The binder covers a largely helical surface of the ethyl tert-butyl ether degradation protein EthD from a Rhodobiaceae bacterium. This surface includes an asparagine-rich loop and an adjoining helix bearing lysine, arginine, acidic residues and a tryptophan. All structures and outcomes described here are computed predictions, and none has been measured in an experiment.

Target sequence: MIKLSFCLTRKSHLSRSEFQDYWINKHAPLVKSVSKDLKILKYDQIHCQNFDYLDTLRRARVPEGDFPHDYDGIAELYWGSWNIFKNINNEKKSRDAARLLWEDESKFINFHKSPQMFSNIKEIF

Starting design, an 86-residue minibinder: SEDLTPEEREMLEGRKQESDMSDEDVKKLKKLLIEKFGDLDLSKLTPKEISGMFEEIKKENEDFSDMNFSPGFQRLIISDVIIQLQ

Structure prediction before any mutation:
Amino acid sequence: MIKLSFCLTRKSHLSRSEFQDYWINKHAPLVKSVSKDLKILKYDQIHCQNFDYLDTLRRARVPEGDFPHDYDGIAELYWGSWNIFKNINNEKKSRDAARLLWEDESKFINFHKSPQMFSNIKEIF
Amino acid sequence: SEDLTPEEREMLEGRKQESDMSDEDVKKLKKLLIEKFGDLDLSKLTPKEISGMFEEIKKENEDFSDMNFSPGFQRLIISDVIIQLQ
Repeated sequence: MIKLSFCLTRKSHLSRSEFQDYWINKHAPLVKSVSKDLKILKYDQIHCQNFDYLDTLRRARVPEGDFPHDYDGIAELYWGSWNIFKNINNEKKSRDAARLLWEDESKFINFHKSPQMFSNIKEIF
Repeated sequence: SEDLTPEEREMLEGRKQESDMSDEDVKKLKKLLIEKFGDLDLSKLTPKEISGMFEEIKKENEDFSDMNFSPGFQRLIISDVIIQLQ
């Protein structure tokens, strides 16, 4: 099983709450509707929040200066294998689904500030 | 769609071209690129070099001779080829 993490930065005209509301209420149903076409096994949205004491926790590691770039959310998507993922674009229905998701993402995500990464999961406990 | 940058519009056109192409043609195009150019470091190519590669494929393959592959489409297909070569 492989995972894609998409660390999301909102477009500048949006507040974080506007971004997160669109993401769960508009974008998430779209992802669900095309998940079989994209062979996505699992989709999680991690909605980043500024809970009390977060700045104190951060200052324990970054005593002075600006904190590193702060994301608004993290999308976690799962596929059964690398071979499954790398062959998705061979099917028109999958290309159609990818276009639909990309078009919707372009409305609220700043792509230049939103890195993606593949990972293998190391479960410790 | 209201605030797409020029780069985003180029990528949207490329995705429309990719989604409209048949499965057979997509697979054939990627296979031809791999066979002819798979020994190159494709991640280091300029847009002009990539465009030249697609023009060579079109000259050699009648199935593609009438197709106009936008820069956005070229980027998407080259990315797919790089992934395949992993």

In the starting model, binder helix 1 lies along the target helix that carries Arg95, Arg99 and Trp102. Helix 2 meets the target loop around Asn90, and helix 4 reaches target Trp82, Lys86, Asn87 and Asn89. Every swap is made in the binder, and each trial is built on, and compared with, the best design so far.

## Trial 1: positions 1 and 8

The swap p.Ser1Leu changes a terminal residue that only grazes target Lys107, while p.Glu8Lys replaces a helix 1 glutamate that forms a salt bridge with target Lys11. Predicted binding is greatly reduced, and neither swap is kept. The variant cannot be placed reliably on the target. Repulsion between the two lysines is a plausible cause, although the swaps are not tested separately.

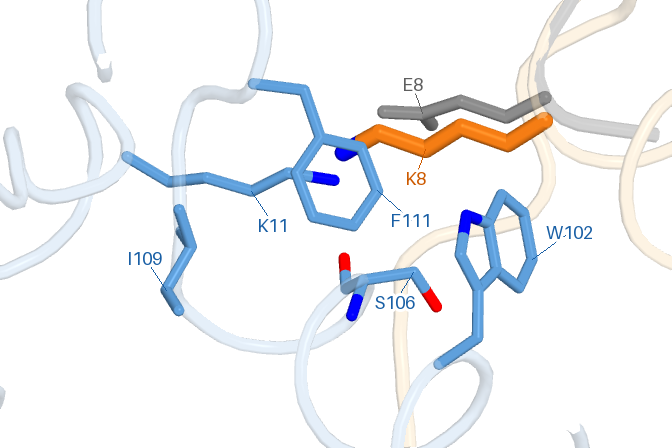
The swap p.Glu8Lys is overlaid on the earlier pose, with the old side chain in gray, the new one in orange and target residues including Lys11, Trp102 and Phe111 in blue. The close-ups each come from a single predicted structure, whose polar contacts are dashed; a bond that most other predictions lack is treated as absent in the text.

## Trial 2: positions 23 and 83

This trial combines p.Asp23Glu in helix 2 with p.Ile83Tyr in helix 4. Binder Asp23 rests against target Asn90 and Glu91, hydrogen-bonds to the backbone of target Lys92 and forms a salt bridge with target Arg95. Binder Ile83 contacts target Trp82 and Lys86.

The pair is predicted to weaken binding severely and is discarded. No dependable arrangement of the complex emerges. Glutamate keeps the charge but may be too long for the aspartate's network, and tyrosine may crowd helix 4. Either could be responsible.

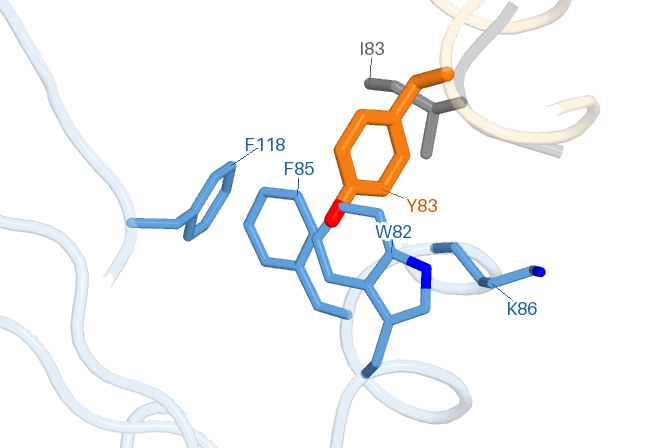
The swap p.Ile83Tyr is overlaid on the earlier pose near target Trp82, Phe85, Lys86 and Phe118.

## Trial 3: positions 15 and 84

Here p.Arg15Trp replaces a helix 1 arginine lying against target Arg99 and Trp102. Alongside it, p.Gln84Glu alters a helix 4 glutamine that hydrogen-bonds to target Asn87 and the backbone of target Lys86. Predicted binding is sharply reduced, so the starting design stays. The new contacts are uncertain, but a rigid indole may fit poorly where arginine can flex, and glutamate lacks the hydrogen-bond donor of glutamine.

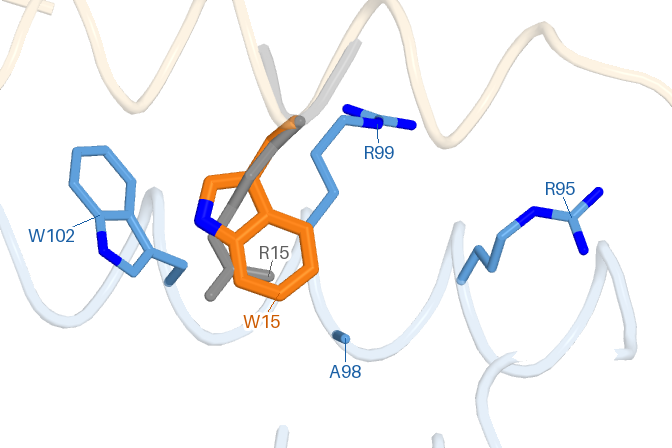
The swap p.Arg15Trp is shown with target Arg95, Ala98, Arg99 and Trp102.

## Trial 4: positions 15 and 16

The swaps p.Arg15Tyr and p.Lys16Arg change neighbors in helix 1. Both old residues touch target Arg99, and the arginine also touches target Trp102. Predicted binding is essentially unchanged, and the pair is not adopted. Binder Tyr15 keeps both partners and adds target Ala98, whereas binder Arg16 only brushes target Arg99. A gain in packing at one position may offset a loss at the other.

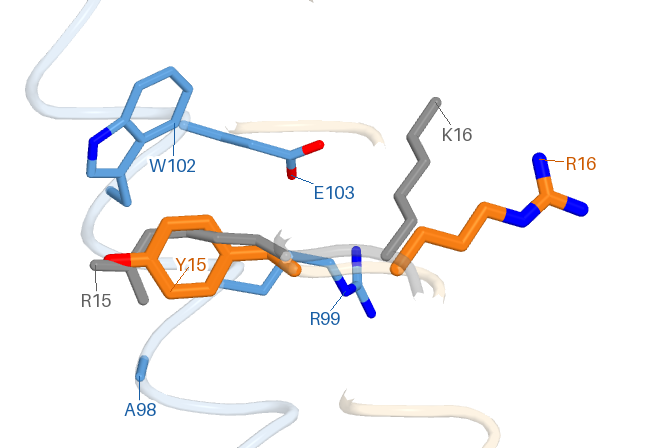
The swaps p.Arg15Tyr and p.Lys16Arg appear beside target Ala98, Arg99, Trp102 and Glu103.

## Trial 5: position 15

Now p.Arg15Tyr is made alone, again replacing the side chain that contacts target Arg99 and Trp102. It is predicted to impair binding greatly and is dropped. The binder has no reliable position in the model. Comparison with trial 4 suggests that tolerance of tyrosine depends on the neighboring residue, but the contacts do not explain how.

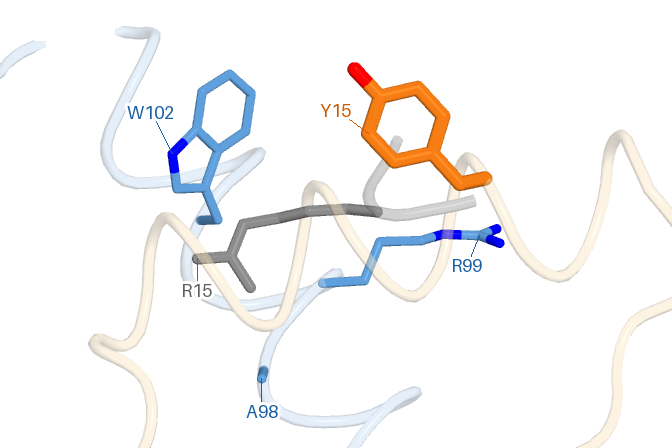
The swap p.Arg15Tyr is overlaid on the earlier pose with target Ala98, Arg99 and Trp102.

## Trial 6: position 8

With p.Glu8Leu, a nonpolar side chain replaces the salt-bridge partner of target Lys11. Predicted binding is much reduced, and the glutamate stays. No trustworthy contacts can be assigned to the leucine. Together with trial 1, this suggests that the acidic group matters, since both its removal and a charge reversal accompany large losses.

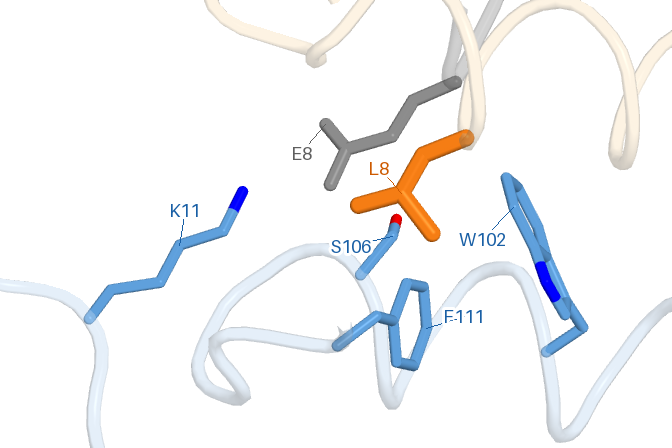
The swap p.Glu8Leu is overlaid on the earlier pose among target Lys11, Trp102, Ser106 and Phe111.

## Trial 7: positions 3 and 23

The swap p.Asp3Tyr changes a loop residue with no consistent target contact. It comes with p.Asp23Glu, which again lengthens the residue engaging target Asn90, Glu91, Lys92 and Arg95. The combination is predicted to weaken binding greatly and is set aside. The bound geometry is unresolved. Because trials 2 and 7 share p.Asp23Glu, its extra methylene is the leading suspect, though it is never tested alone.

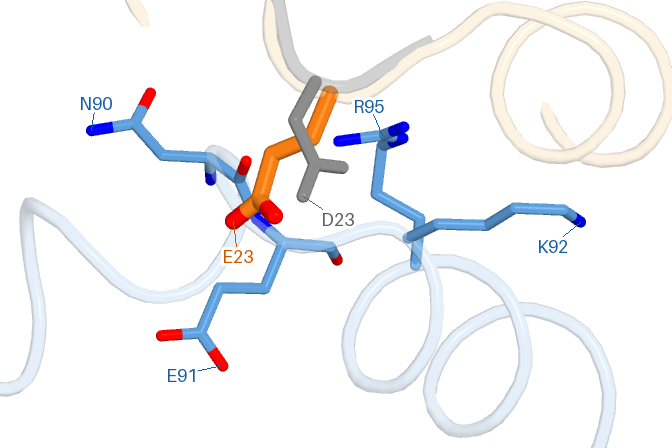
The swap p.Asp23Glu is overlaid on the earlier pose beside target Asn90, Glu91, Lys92 and Arg95.

## Trial 8: positions 80 and 84

Helix 4 receives p.Asp80Ser and p.Gln84Leu. Binder Asp80 lies against target Asn89 and hydrogen-bonds to it, while binder Gln84 hydrogen-bonds to target Asn87 and the backbone of target Lys86. Predicted binding is improved, and this variant becomes the best design so far.

Binder Ser80 makes only light contact with target Asn89, and binder Leu84 settles against target Lys86. In helix 2, binder Lys30 gains a hydrogen bond to target Asn89. Leucine probably suits the hydrocarbon stem of the target lysine, and the smaller, neutral serine may leave the asparagine more accessible. The credit belongs to the pair.

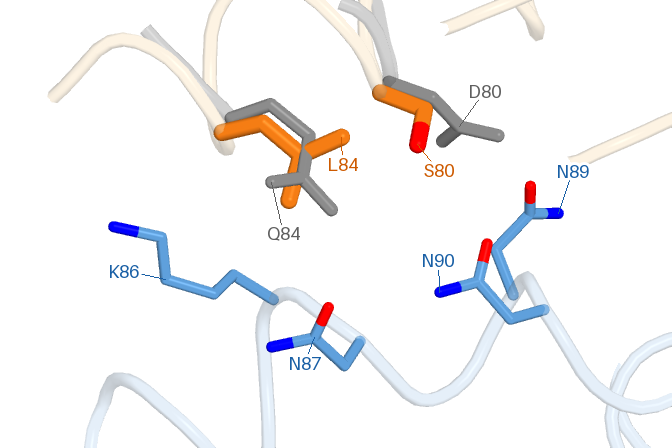
The swaps p.Asp80Ser and p.Gln84Leu are shown with target Lys86, Asn87, Asn89 and Asn90.

## Trial 9: positions 19 and 27

This trial makes p.Ser19Trp in helix 1 and p.Lys27Gln in helix 2. In the best design so far, binder Ser19 has a backbone hydrogen bond to target Lys92 and also hydrogen-bonds to target Asp96. Binder Lys27 leans on target Asn90. A large reduction in predicted binding follows, and both swaps are rejected. The complex is too uncertain to interpret, but tryptophan may be too bulky for the serine's site, and glutamine may cover the target loop less well.

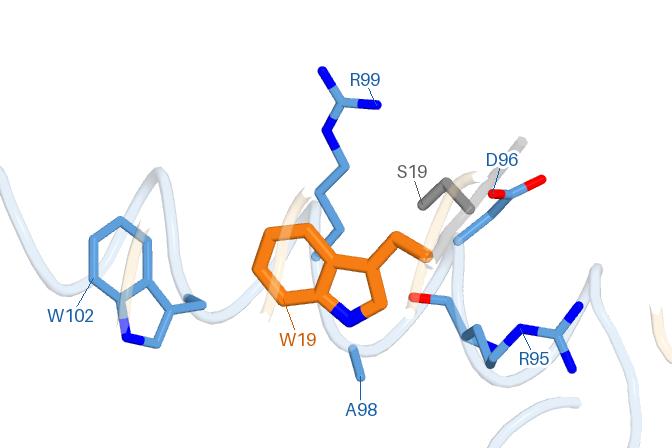
The swap p.Ser19Trp appears with target Arg95, Asp96, Ala98, Arg99 and Trp102.

## Trial 10: position 19

The single swap p.Ser19Lys replaces the serine bonded to target Lys92 and Asp96. It is predicted to impair binding severely, so serine is retained. The model gives the variant no settled placement. Lysine could in principle pair with target Asp96, but it is probably too long here, and it brings positive charge toward target Lys92, Arg95 and Arg99.

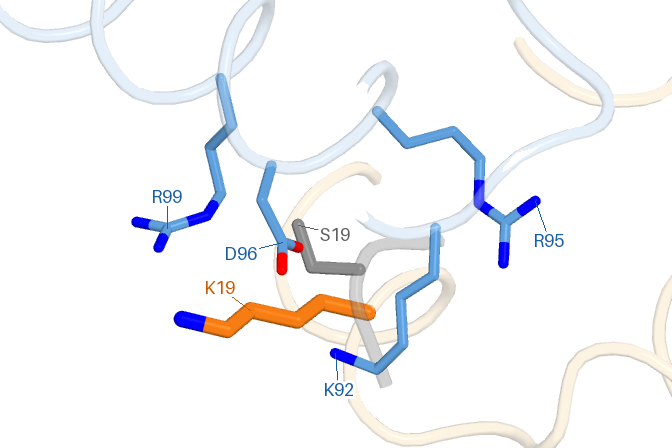
The swap p.Ser19Lys is shown among target Lys92, Arg95, Asp96 and Arg99.

## Trial 11: position 21

In the loop between binder helices 1 and 2, p.Met21Phe changes a residue with a backbone hydrogen bond to target Arg95. Predicted binding is reduced, and the swap is not kept. Binder Phe21 makes the same bond, so the contacts do not account for the loss.

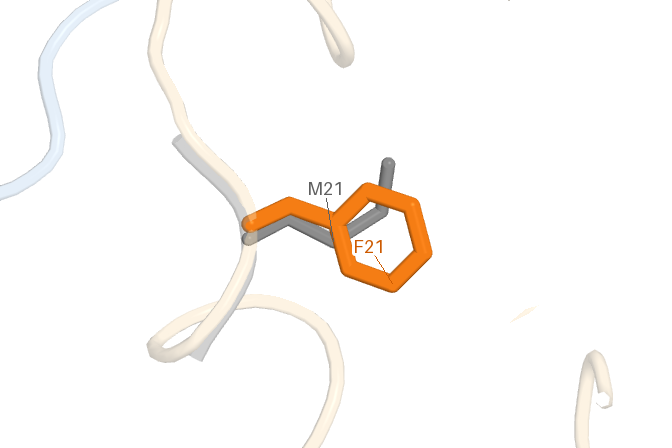
The swap p.Met21Phe is shown with no target residue near enough to draw.

## Trial 12: position 18

The swap p.Glu18Leu replaces a helix 1 glutamate that hydrogen-bonds to target Asn89 and meets target Arg95 through packing and a backbone hydrogen bond. This leaves predicted binding about the same, and the swap is not carried forward. Binder Leu18 preserves the contacts with the arginine but loses the asparagine, while binder Lys16 now sits close to the similarly charged target Arg99. The acidic group at position 18 therefore appears dispensable.

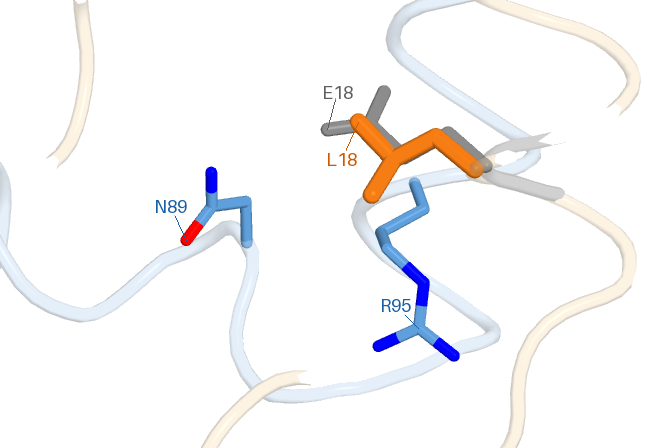
The swap p.Glu18Leu appears beside target Asn89 and Arg95.

## Trial 13: position 3

With p.Asp3Asn, a loop residue in marginal contact with target Lys11 loses its charge. Predicted binding is effectively unchanged, and the best design so far stands. The asparagine makes the same faint contact, suggesting that this peripheral charge contributes little.

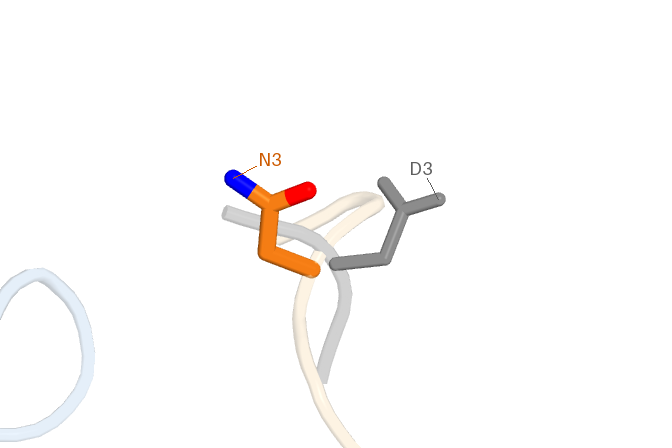
The swap p.Asp3Asn is shown without target residues, as none is close enough to draw.

## Trial 14: position 1

The swap p.Ser1Tyr enlarges the binder's first residue, which has no persistent target contact in the best design so far. It is predicted to weaken binding and is discarded. Tyrosine finds no steady partner either, leaving the result unexplained by contacts.

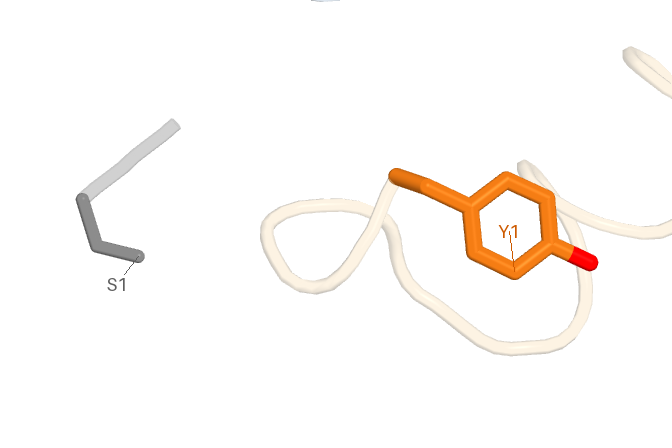
The swap p.Ser1Tyr is shown with the old binder overlaid on the new pose and no target residue within drawing range.

## Trial 15: positions 4 and 19

Here p.Leu4Met alters a loop residue that skims target Ser106, and p.Ser19Met replaces the serine bonded to target Lys92 and Asp96. Predicted binding is greatly reduced, and neither swap is retained. The new contacts cannot be established. Every longer side chain tried at position 19 accompanies a large loss, which suggests a need for serine's small size or its hydroxyl, although only lysine is tested alone.

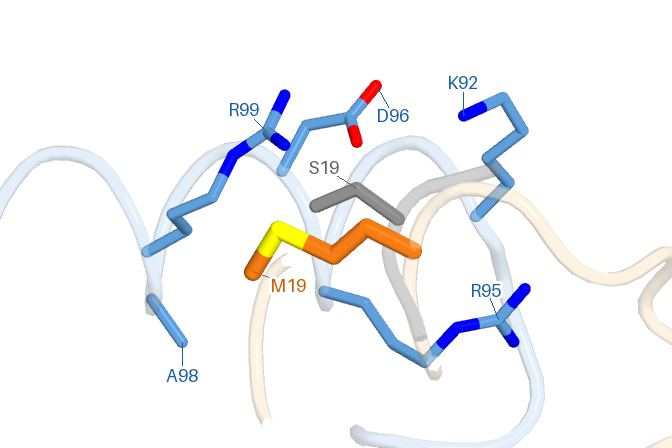
The swap p.Ser19Met is shown with target Lys92, Arg95, Asp96, Ala98 and Arg99.

## Trial 16: position 18

The swap p.Glu18Met replaces the glutamate that engages target Asn89 and Arg95. It is predicted to strengthen binding and joins the best design so far. Binder Met18 lies against both target residues and keeps the backbone hydrogen bond to the arginine. As in trial 12, binder Lys16 approaches the positive charge of target Arg99. The likely advantage over leucine is reach, since methionine's longer, unbranched chain also contacts target Asn89.

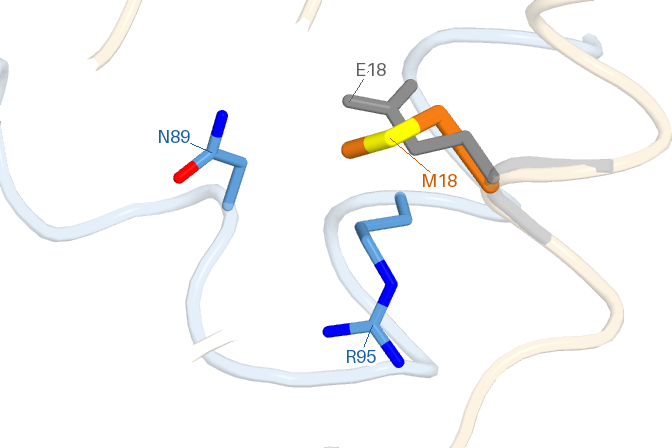
The swap p.Glu18Met appears beside target Asn89 and Arg95.

## Trial 17: positions 12 and 83

This trial pairs p.Leu12Arg in helix 1 with p.Ile83Ala in helix 4. Binder Leu12 contacts target Trp102 and Glu103, and binder Ile83 rests on target Lys86. Together the swaps are predicted to improve binding, and both are kept.

Binder Arg12 still lies against target Trp102 and adds a salt bridge with target Glu103. Binder Ala83 scarcely reaches target Lys86, and the close approach of like charges between binder Lys16 and target Arg99 disappears. Arginine plausibly suits a site with adjacent aromatic and acidic groups, but its effect cannot be separated from that of the alanine.

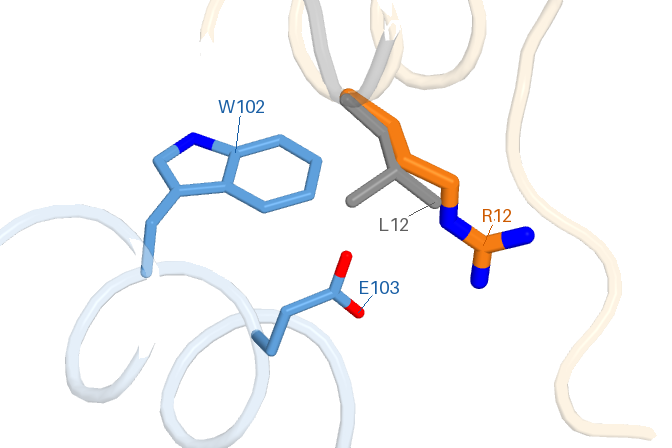
The swap p.Leu12Arg is shown with target Trp102 and Glu103.

## The best design overall

The design from trial 17 is the best overall, carrying p.Leu12Arg, p.Glu18Met, p.Asp80Ser, p.Ile83Ala and p.Gln84Leu. Its predicted binding is greatly improved over the starting design, and its interface is modelled with confidence.

Final sequence: SEDLTPEEREMREGRKQMSDMSDEDVKKLKKLLIEKFGDLDLSKLTPKEISGMFEEIKKENEDFSDMNFSPGFQRLIISSVIALLQ

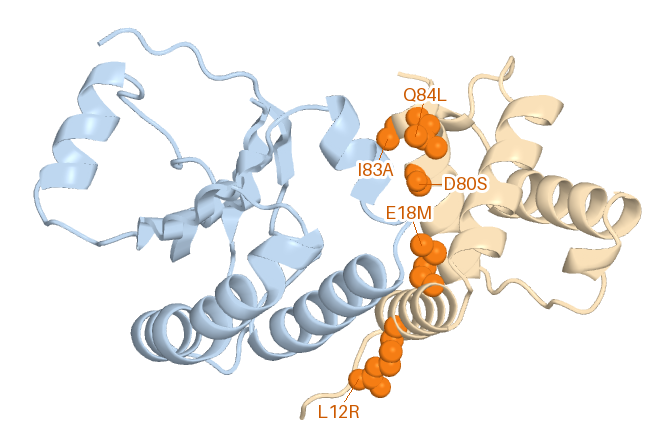
The whole final complex is shown with the target in pale blue, the binder in pale orange and the side chains that differ from the start as orange spheres.

## What the predictions favor

Along the target helix, the predictions favor long binder side chains that can lie against arginine and tryptophan. Binder Met11, Arg12 and Arg15 cover target Trp102, with Arg12 also pairing with target Glu103, while flexible binder Met18 spans target Asn89 and Arg95. Glutamate is preferred at binder position 8, although in the final model it rests on target Trp102 and Phe111 and no longer shows its original salt bridge.

Around the target loop, the favored design keeps short polar residues: binder Ser19 for target Lys92 and Asp96, and binder Asp23 for the target Lys92 backbone and Arg95. Binder Lys30 hydrogen-bonds to target Asn89 and Asn90. Helix 4 fares better with small, neutral Ser80, which hydrogen-bonds to target Asn89 in the final model, combined with nonpolar Leu84 against target Lys86.

The predictions disfavor removing the acid at binder position 8, enlarging position 19 and, probably, lengthening position 23. They also argue against aromatic residues at positions 1, 15 and 21, with tyrosine at position 15 tolerated only alongside arginine at position 16.